Designing a minibinder against BolA-like protein 2

The site posed a mixed chemical problem: an exposed strand edge, which offered backbone hydrogen bonds, lay beside helices bearing greasy, aromatic and charged side chains. A binder had to cover the nonpolar patches while still finding partners for the polar groups it buried. The target was BolA-like protein 2 from Lygus hesperus, possibly a single domain of it, and the binder was an 89-residue miniprotein. All structures and effects described here are predictions from a structural model, plausible but untested by experiment.

Target sequence: MAITAEHLHQVLHKGIKYNNLIIQDITNPNCGTSFNIYMCSPTFDSLNMVKRHRMVYSILENEMPNIHALTLKLWSTEEWPRNSASIPTHLLNSDYGPSNGQDSNM

Starting binder: MLLDAKFKKIDGELFGEVDVFDDDGNYLETAPGELLKLKKSDAVHLILFSADESKNESTAYPISKKDYEKLRKGPGRVEIKDNEASLIN

Predicted structure:
């Protein structure tokens, strides 16, 4: 069963507080189900690169067997302003926004 | 892409530096790597991090359990093809 970006969103939403989350589906016939994930989280403010990435891979542990390739770009709150400039502009409209304010249209 | 990889257990994690080569065998860079086995899954991945740590970027490539067990025990040469990792020595 193929994993969707919306499924990944739901899993990440329950697993980590984030300020910004962009999930790009890059699946193609040659590579299988694949994604790029861009995330900014205050949880990363105190974590080095390896710890950030291991945390996210652990949150997605039930999904990883069904994902072929997964690229993560994980930034702290301080790092977001300069690194978000590298995100393709068309993807910025796909940002889910802060995790604590998105569950419903109140 | 080809990797010369050696992983060592550090604080319960299999982590190391890997030398990255293009398909023609030209050296490209040395980058951090990890062999990741998640508790609730039989799935195993080779994680390749960006050599530029300020980018905070990684890519997870699936690898067979057989190849994982060999790399856990000693160095090896790994091929990344079609976004999948496999041991070739």
């Amino acid at each position: 069963m193929a994993i969707t970006a919306e499924h990944l969103h739901q899993v990440l939403h329950k697993g980590i507080k984030y300020n910004n989350l962009i999930i790009q589906d890059i699946t193609n016939p040659n590579c299988g189900t694949s994604f790029n994930i861009y995330m900014c989280s205050p949880t990363f403010d105190s974590l080095n690169m390896v710890k950030r990435h291991r945390m996210v891979y652990s949150i997605l542990e039930n999904e990883m067997p069904n994902i072929h390739a997964l690229t993560l770009k994980l930034w702290s709150t301080e790092e977001w302003p300069r690194n978000s400039a590298s995100i393709p502009t068309h993807l910025l409209n796909s940002d889910y926004g802060p995790s604590n304010g998105q569950d419903s249209n109140m | 892409m080809l990797l010369d990889a050696k992983f060592k257990k550090i604080d319960g994690e299999l982590f190391g530096e890997v030398d990255v080569f293009d398909d023609d065998g030209n050296y490209l860079e040395t980058a951090p790597g990890e062999l990741l086995k998640l508790k609730k899954s039989d799935a195993v991945h080779l994680i390749l991090f960006s050599a530029d740590e300020s980018k905070n970027e990684s890519t997870a490539y699936p690898i067979s359990k057989k190849d994982y067990e060999k790399l856990r025990k000693g160095p090896g040469r790994v091929e990344i093809k079609d976004n999948e990792a496999s041991l070739i020595n």

In the starting model, the binder's strand 6 paired with the target strand at L70, L72 and L74, while binder strands 3 to 5 lay against the target's helical face. Each variant was made from the best design so far and compared with it. Edits always refer to the binder, and target residues are identified as such.

1. K40R and N56L, both in loops, together decreased predicted affinity. R40 gained a salt bridge to target E61. L56 kept the backbone pairing with target L74, but traded asparagine's hydrogen bonds to target R52, H53 and E79 for nonpolar contact with target M49, W75 and E79. The polar losses may have outweighed the new bridge, although the two edits were not separated.

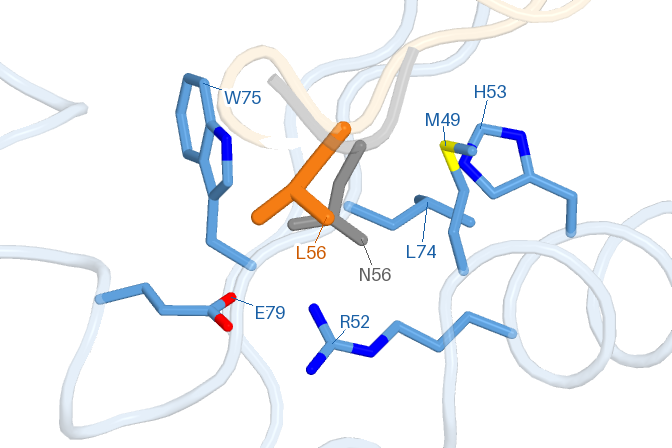
N56L near target M49, R52, H53, L74, W75 and E79, with the old side chain in gray, the new one in orange and target residues in blue. Dashes in these pictures mark polar contacts in a single prediction; only those that persist from model to model count as bonds in the text.

2. H45F, on strand 5, was predicted to be harmless, with no clear gain. Either ring rested against target M64, while the binder's contacts around target H68 shifted. The edit was not kept.

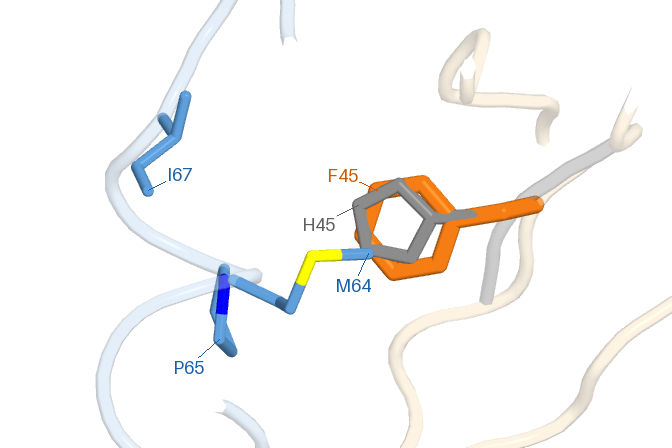
H45F with target M64, P65 and I67.

3. With A60L, on strand 6, predicted affinity decreased. Leucine retained the contact with target Y57 and the backbone pairing with target L70, and it also reached target M64. The contacts alone did not explain the decline, though a larger side chain may have crowded the paired strands.

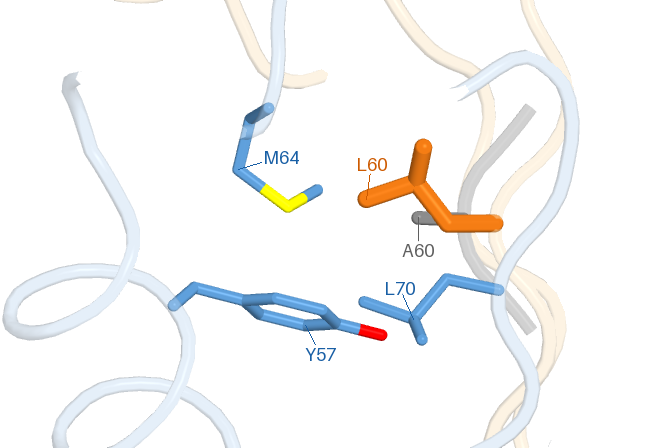
A60L with target Y57, M64 and L70.

4. The strand 6 pair E57D and S58A was predicted to be harmful. D57 formed a salt bridge with target K73 but no longer touched target T71. A58 kept its backbone pairing with target L72, yet lacked the hydroxyl that had bonded to target H53 and Y57. Either loss could have contributed.

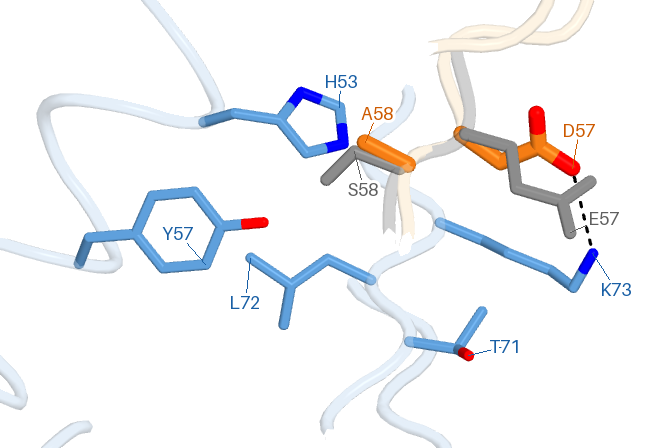
E57D and S58A with target H53, Y57, T71, L72 and K73.

5. Combining F49T on strand 5 with N56T decreased predicted affinity sharply. The F49 ring had covered target M49, V50 and H53, whereas threonine reached only M49. T56 bonded to target W75 and the L74 backbone but gave up the bonds to target R52, H53 and E79. Both sites changed substantially, so neither could take the blame alone.

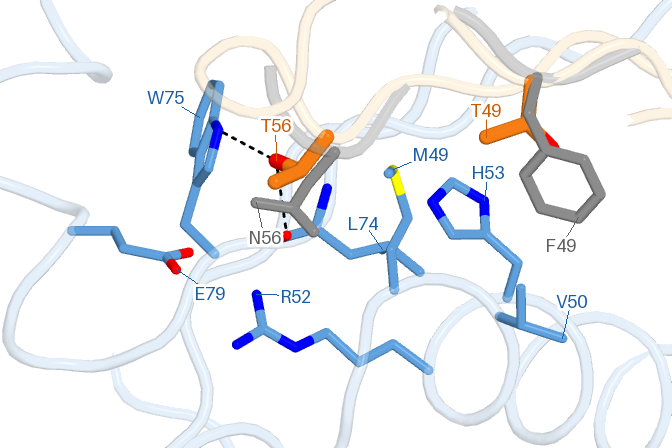
F49T and N56T with target M49, V50, R52, H53, L74, W75 and E79.

6. Predicted affinity was essentially unchanged by the loop edit E53D. The shorter acid drew back from target M49, suggesting that this contact contributed little. The starting design remained the best design so far.

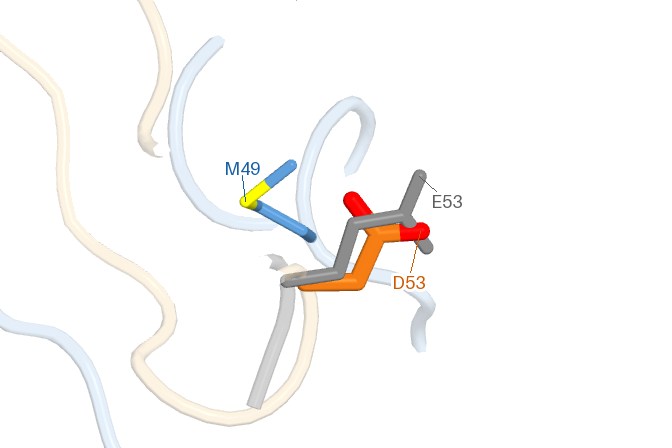
E53D with target M49.

7. E13F, on strand 3, increased predicted affinity. Glutamate had formed a salt bridge with target R54, and phenylalanine lay against the same arginine without one. An aromatic face can suit arginine's flat charged group and aliphatic stem, and binder E34 still supplied a countercharge, which may explain why the exchange paid off. The edit was carried forward.

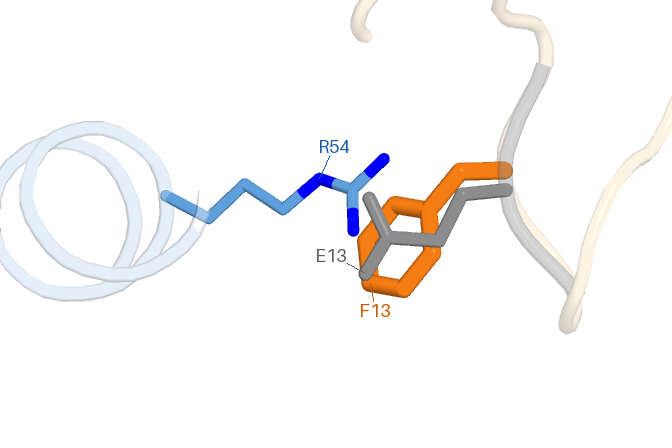
E13F with target R54.

8. The loop edit N56S was predicted to be helpful. Serine gave up the bond to target E79 but kept the one to target R52, and its hydroxyl also bonded to target H53 and the L74 backbone. Nearby, the backbone of binder S54 gained a hydrogen bond to target N83. A short polar side chain apparently fitted this junction of helix and strand more closely. S56 joined F13 in the best design so far.

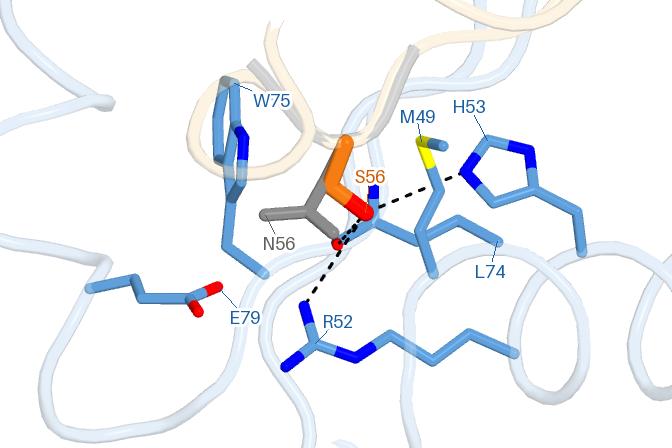
N56S with target M49, R52, H53, L74, W75 and E79.

9. F21Y, on strand 3, left predicted affinity about where it was. Neither ring made lasting contact with the target, so the added hydroxyl had no partner there. The edit was not retained.

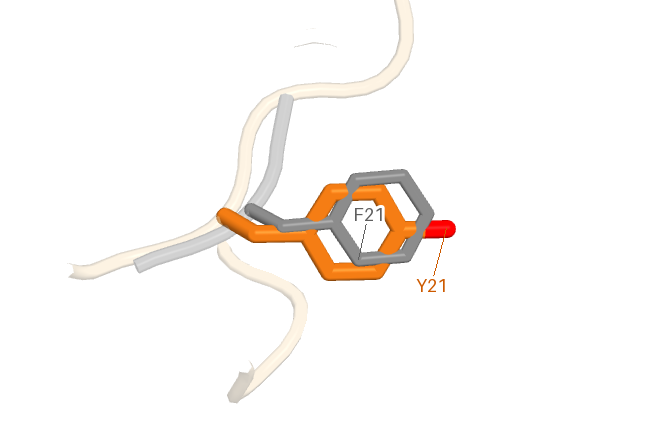
F21Y, with no target residue near enough to be drawn.

10. For E53L, the prediction was a decrease in affinity. Leucine touched target M49 just as glutamate had, but the bonds from binder S54 to target N83 and from binder S56 to target R52 disappeared. Since aspartate had been tolerated here, an acidic residue may have mattered more for the loop's arrangement than for direct contact.

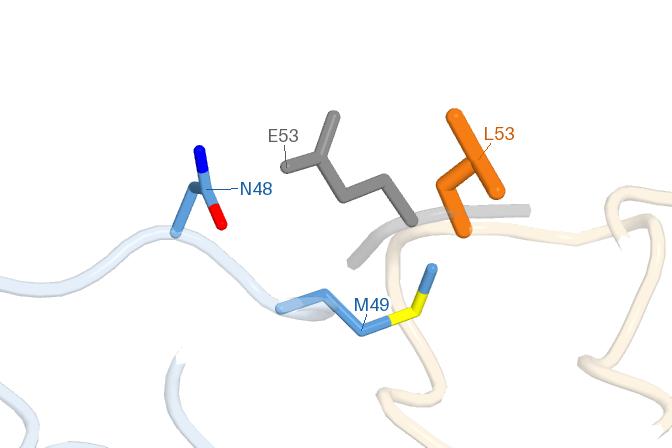
E53L with target N48 and M49.

11. H45F returned alongside the loop edit D82N, and predicted affinity increased. F45 lay against target M64, and N82 kept aspartate's backbone bond to target H68. Around them, binder L36 reached target M64, L38 reached target P65, and E84 replaced P62 against target H68. H45F alone had made no clear difference in an earlier background, and D82N was never tried alone, so the credit belonged to the pair. Both were carried forward.

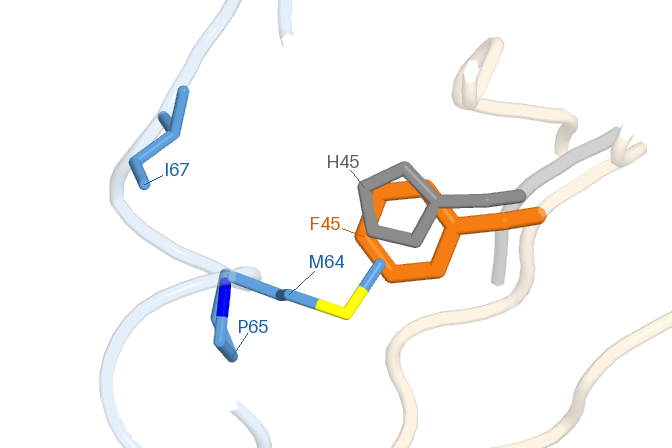
H45F with target M64, P65 and I67.

12. F49R was predicted to be very harmful. Arginine still touched target M49, V50 and H53 and even hydrogen-bonded to H53, but binder S56 lost its side-chain bond to that histidine. Placing a charge on a largely nonpolar patch probably cost more than the new bond returned. Together with the threonine variant, this suggested a need for both bulk and hydrophobicity.

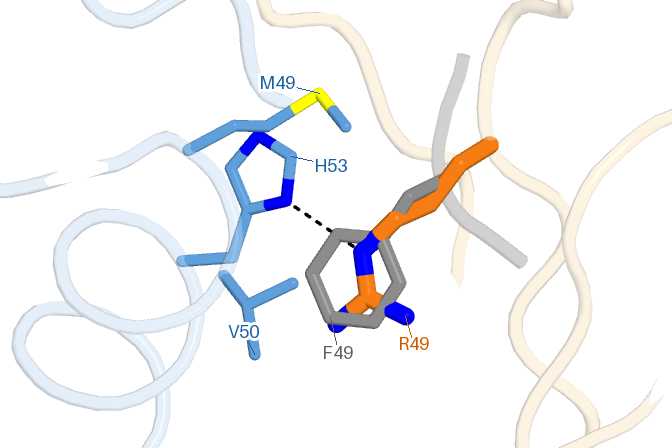
F49R with target M49, V50 and H53.

13. A large decrease in predicted affinity followed S58V. Valine kept the backbone pairing with target L72 and touched target M49 and H53, but could not reproduce serine's bonds to target H53 and Y57. Binder S56 also lost its bonds to that histidine. The result pointed to a need for a small hydroxyl-bearing side chain, consistent with the earlier variant containing S58A.

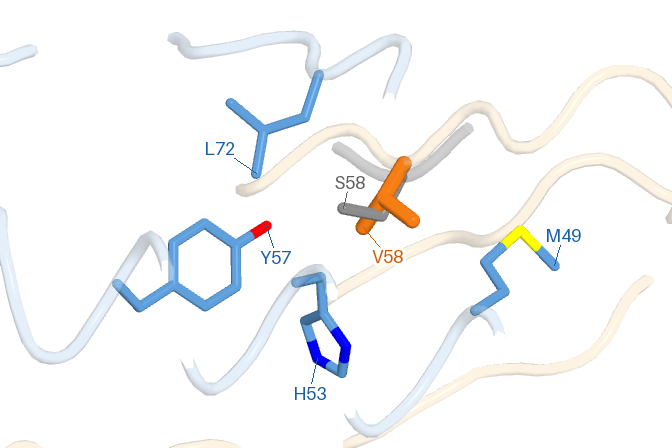
S58V with target M49, H53, Y57 and L72.

14. Together, I47Y on strand 5 and the loop edit S54H were predicted to be harmful. Y47 still met target Y57, and H54 kept the backbone bond to target N83. However, binder L36 lost contact with target Y57 and M64, and binder E34 lay less closely against target R54. The larger ring at 47 may have displaced its neighbours, but neither edit was isolated.

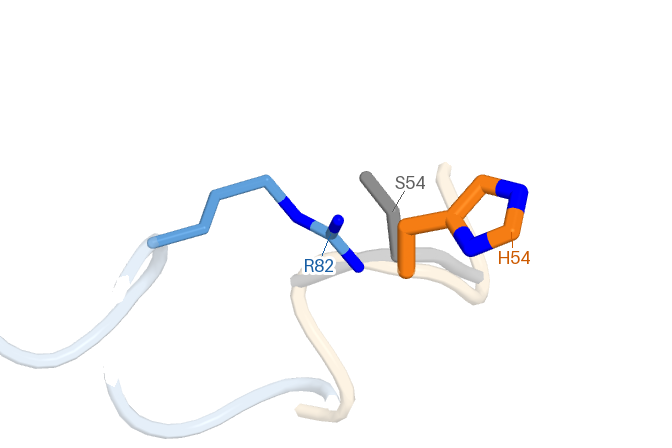
S54H with target R82.

15. Predicted affinity decreased with F45A. Alanine no longer reached target M64, and binder L36 and L38 lost their contacts with target M64 and P65, respectively. A new salt bridge from binder K40 to target E61 did not make up the difference. A ring at 45 seemed to support the surrounding nonpolar cluster.

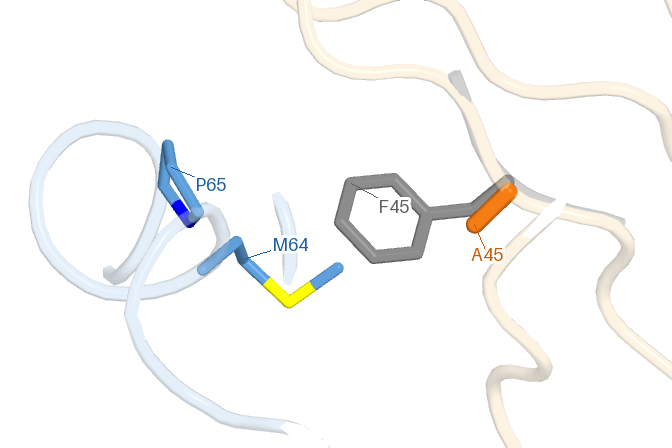
F45A with target M64 and P65.

16. S56M was predicted to be strongly harmful. Methionine spread across target M49, R52, W75 and E79 and preserved the bonds made by the binder's backbone, but all of the hydroxyl's hydrogen bonds were gone. Broader contact was apparently a poor substitute for satisfying these polar groups.

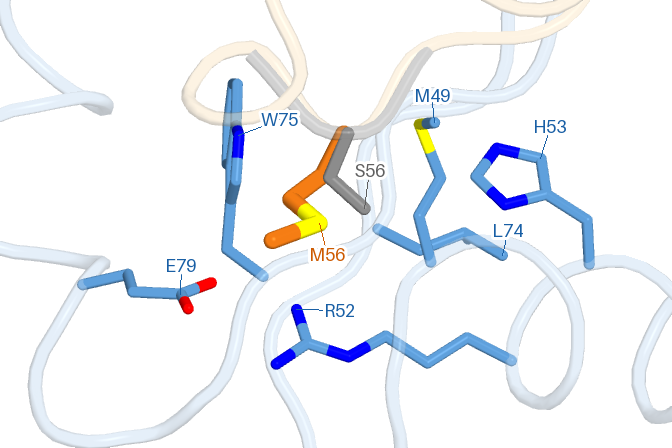
S56M with target M49, R52, H53, L74, W75 and E79.

17. On strand 4, E34W decreased predicted affinity. Tryptophan lay against target R54 and Y57, but the salt bridge to R54 was lost, as was binder L36's contact with target Y57. With F13 already in place, this edit removed the arginine's remaining acidic partner, which may explain why it fared differently from E13F.

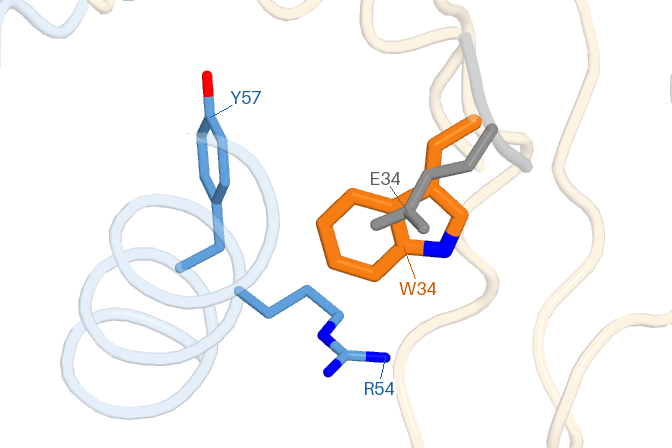
E34W with target R54 and Y57.

18. When S56L was paired with A60V, predicted affinity decreased steeply. L56 touched target M49, W75 and E79 but lost serine's hydrogen bonds, including the backbone pairing with target L74. V60 kept its pairing with target L70 and added side-chain contact there, while neighbouring binder T59 lost its bond to target T71. The shares could not be separated, although S56M and A60L had each been unfavorable alone.

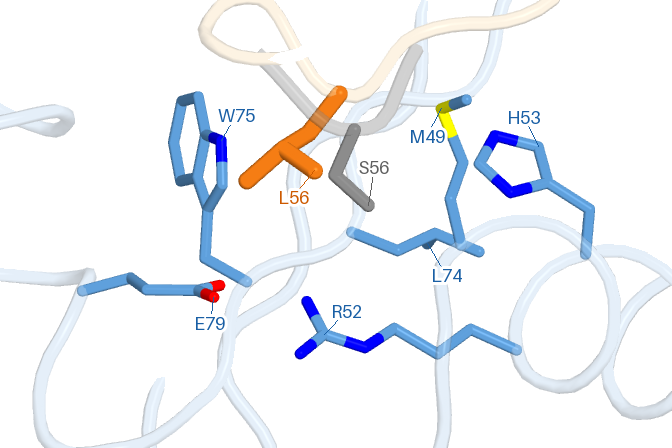
S56L with target M49, R52, H53, L74, W75 and E79.

The best design overall was variant 11, which carried E13F, H45F, N56S and D82N. Its predicted affinity was far higher than that of the starting design, and its interface was modelled with confidence.

Final binder: MLLDAKFKKIDGFLFGEVDVFDDDGNYLETAPGELLKLKKSDAVFLILFSADESKSESTAYPISKKDYEKLRKGPGRVEIKNNEASLIN

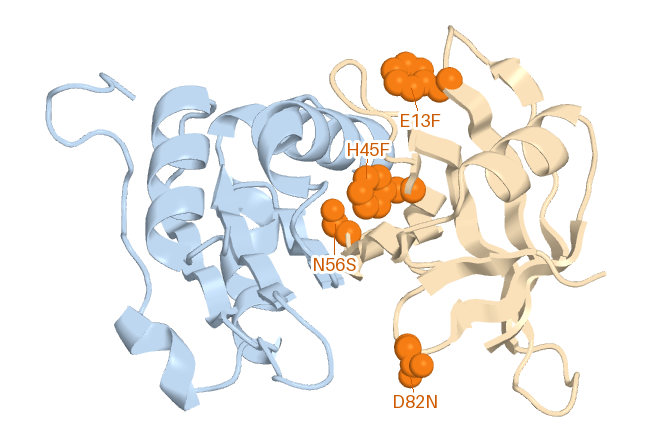
The final complex, with the target in pale blue, the binder in pale orange and side chains that differ from the start as orange spheres.

The predictions favored a binder that paired its backbone with target L70, L72 and L74 and kept the side chains at 56, 58 and 60 small. Serine suited 56 and 58, where hydroxyls served target R52, H53 and Y57, and alanine suited 60. Across the helices, the favored arrangement placed phenylalanine at 49 over target M49, V50 and H53, and a ring at 45 against target M64, supported by L36 and L38. Target R54 was best served by an aromatic residue at 13 together with an acid at 34. Position 53 accepted either acid, and N82 was favored in combination with F45.

The changes to avoid, according to the same predictions, were nonpolar side chains at 56 or 58, leucine at 53, extra bulk at 60, a charge at 49, truncation at 45 and loss of the last acid beside target R54. Added contacts did not compensate when they came at the expense of the hydrogen bonds around target H53.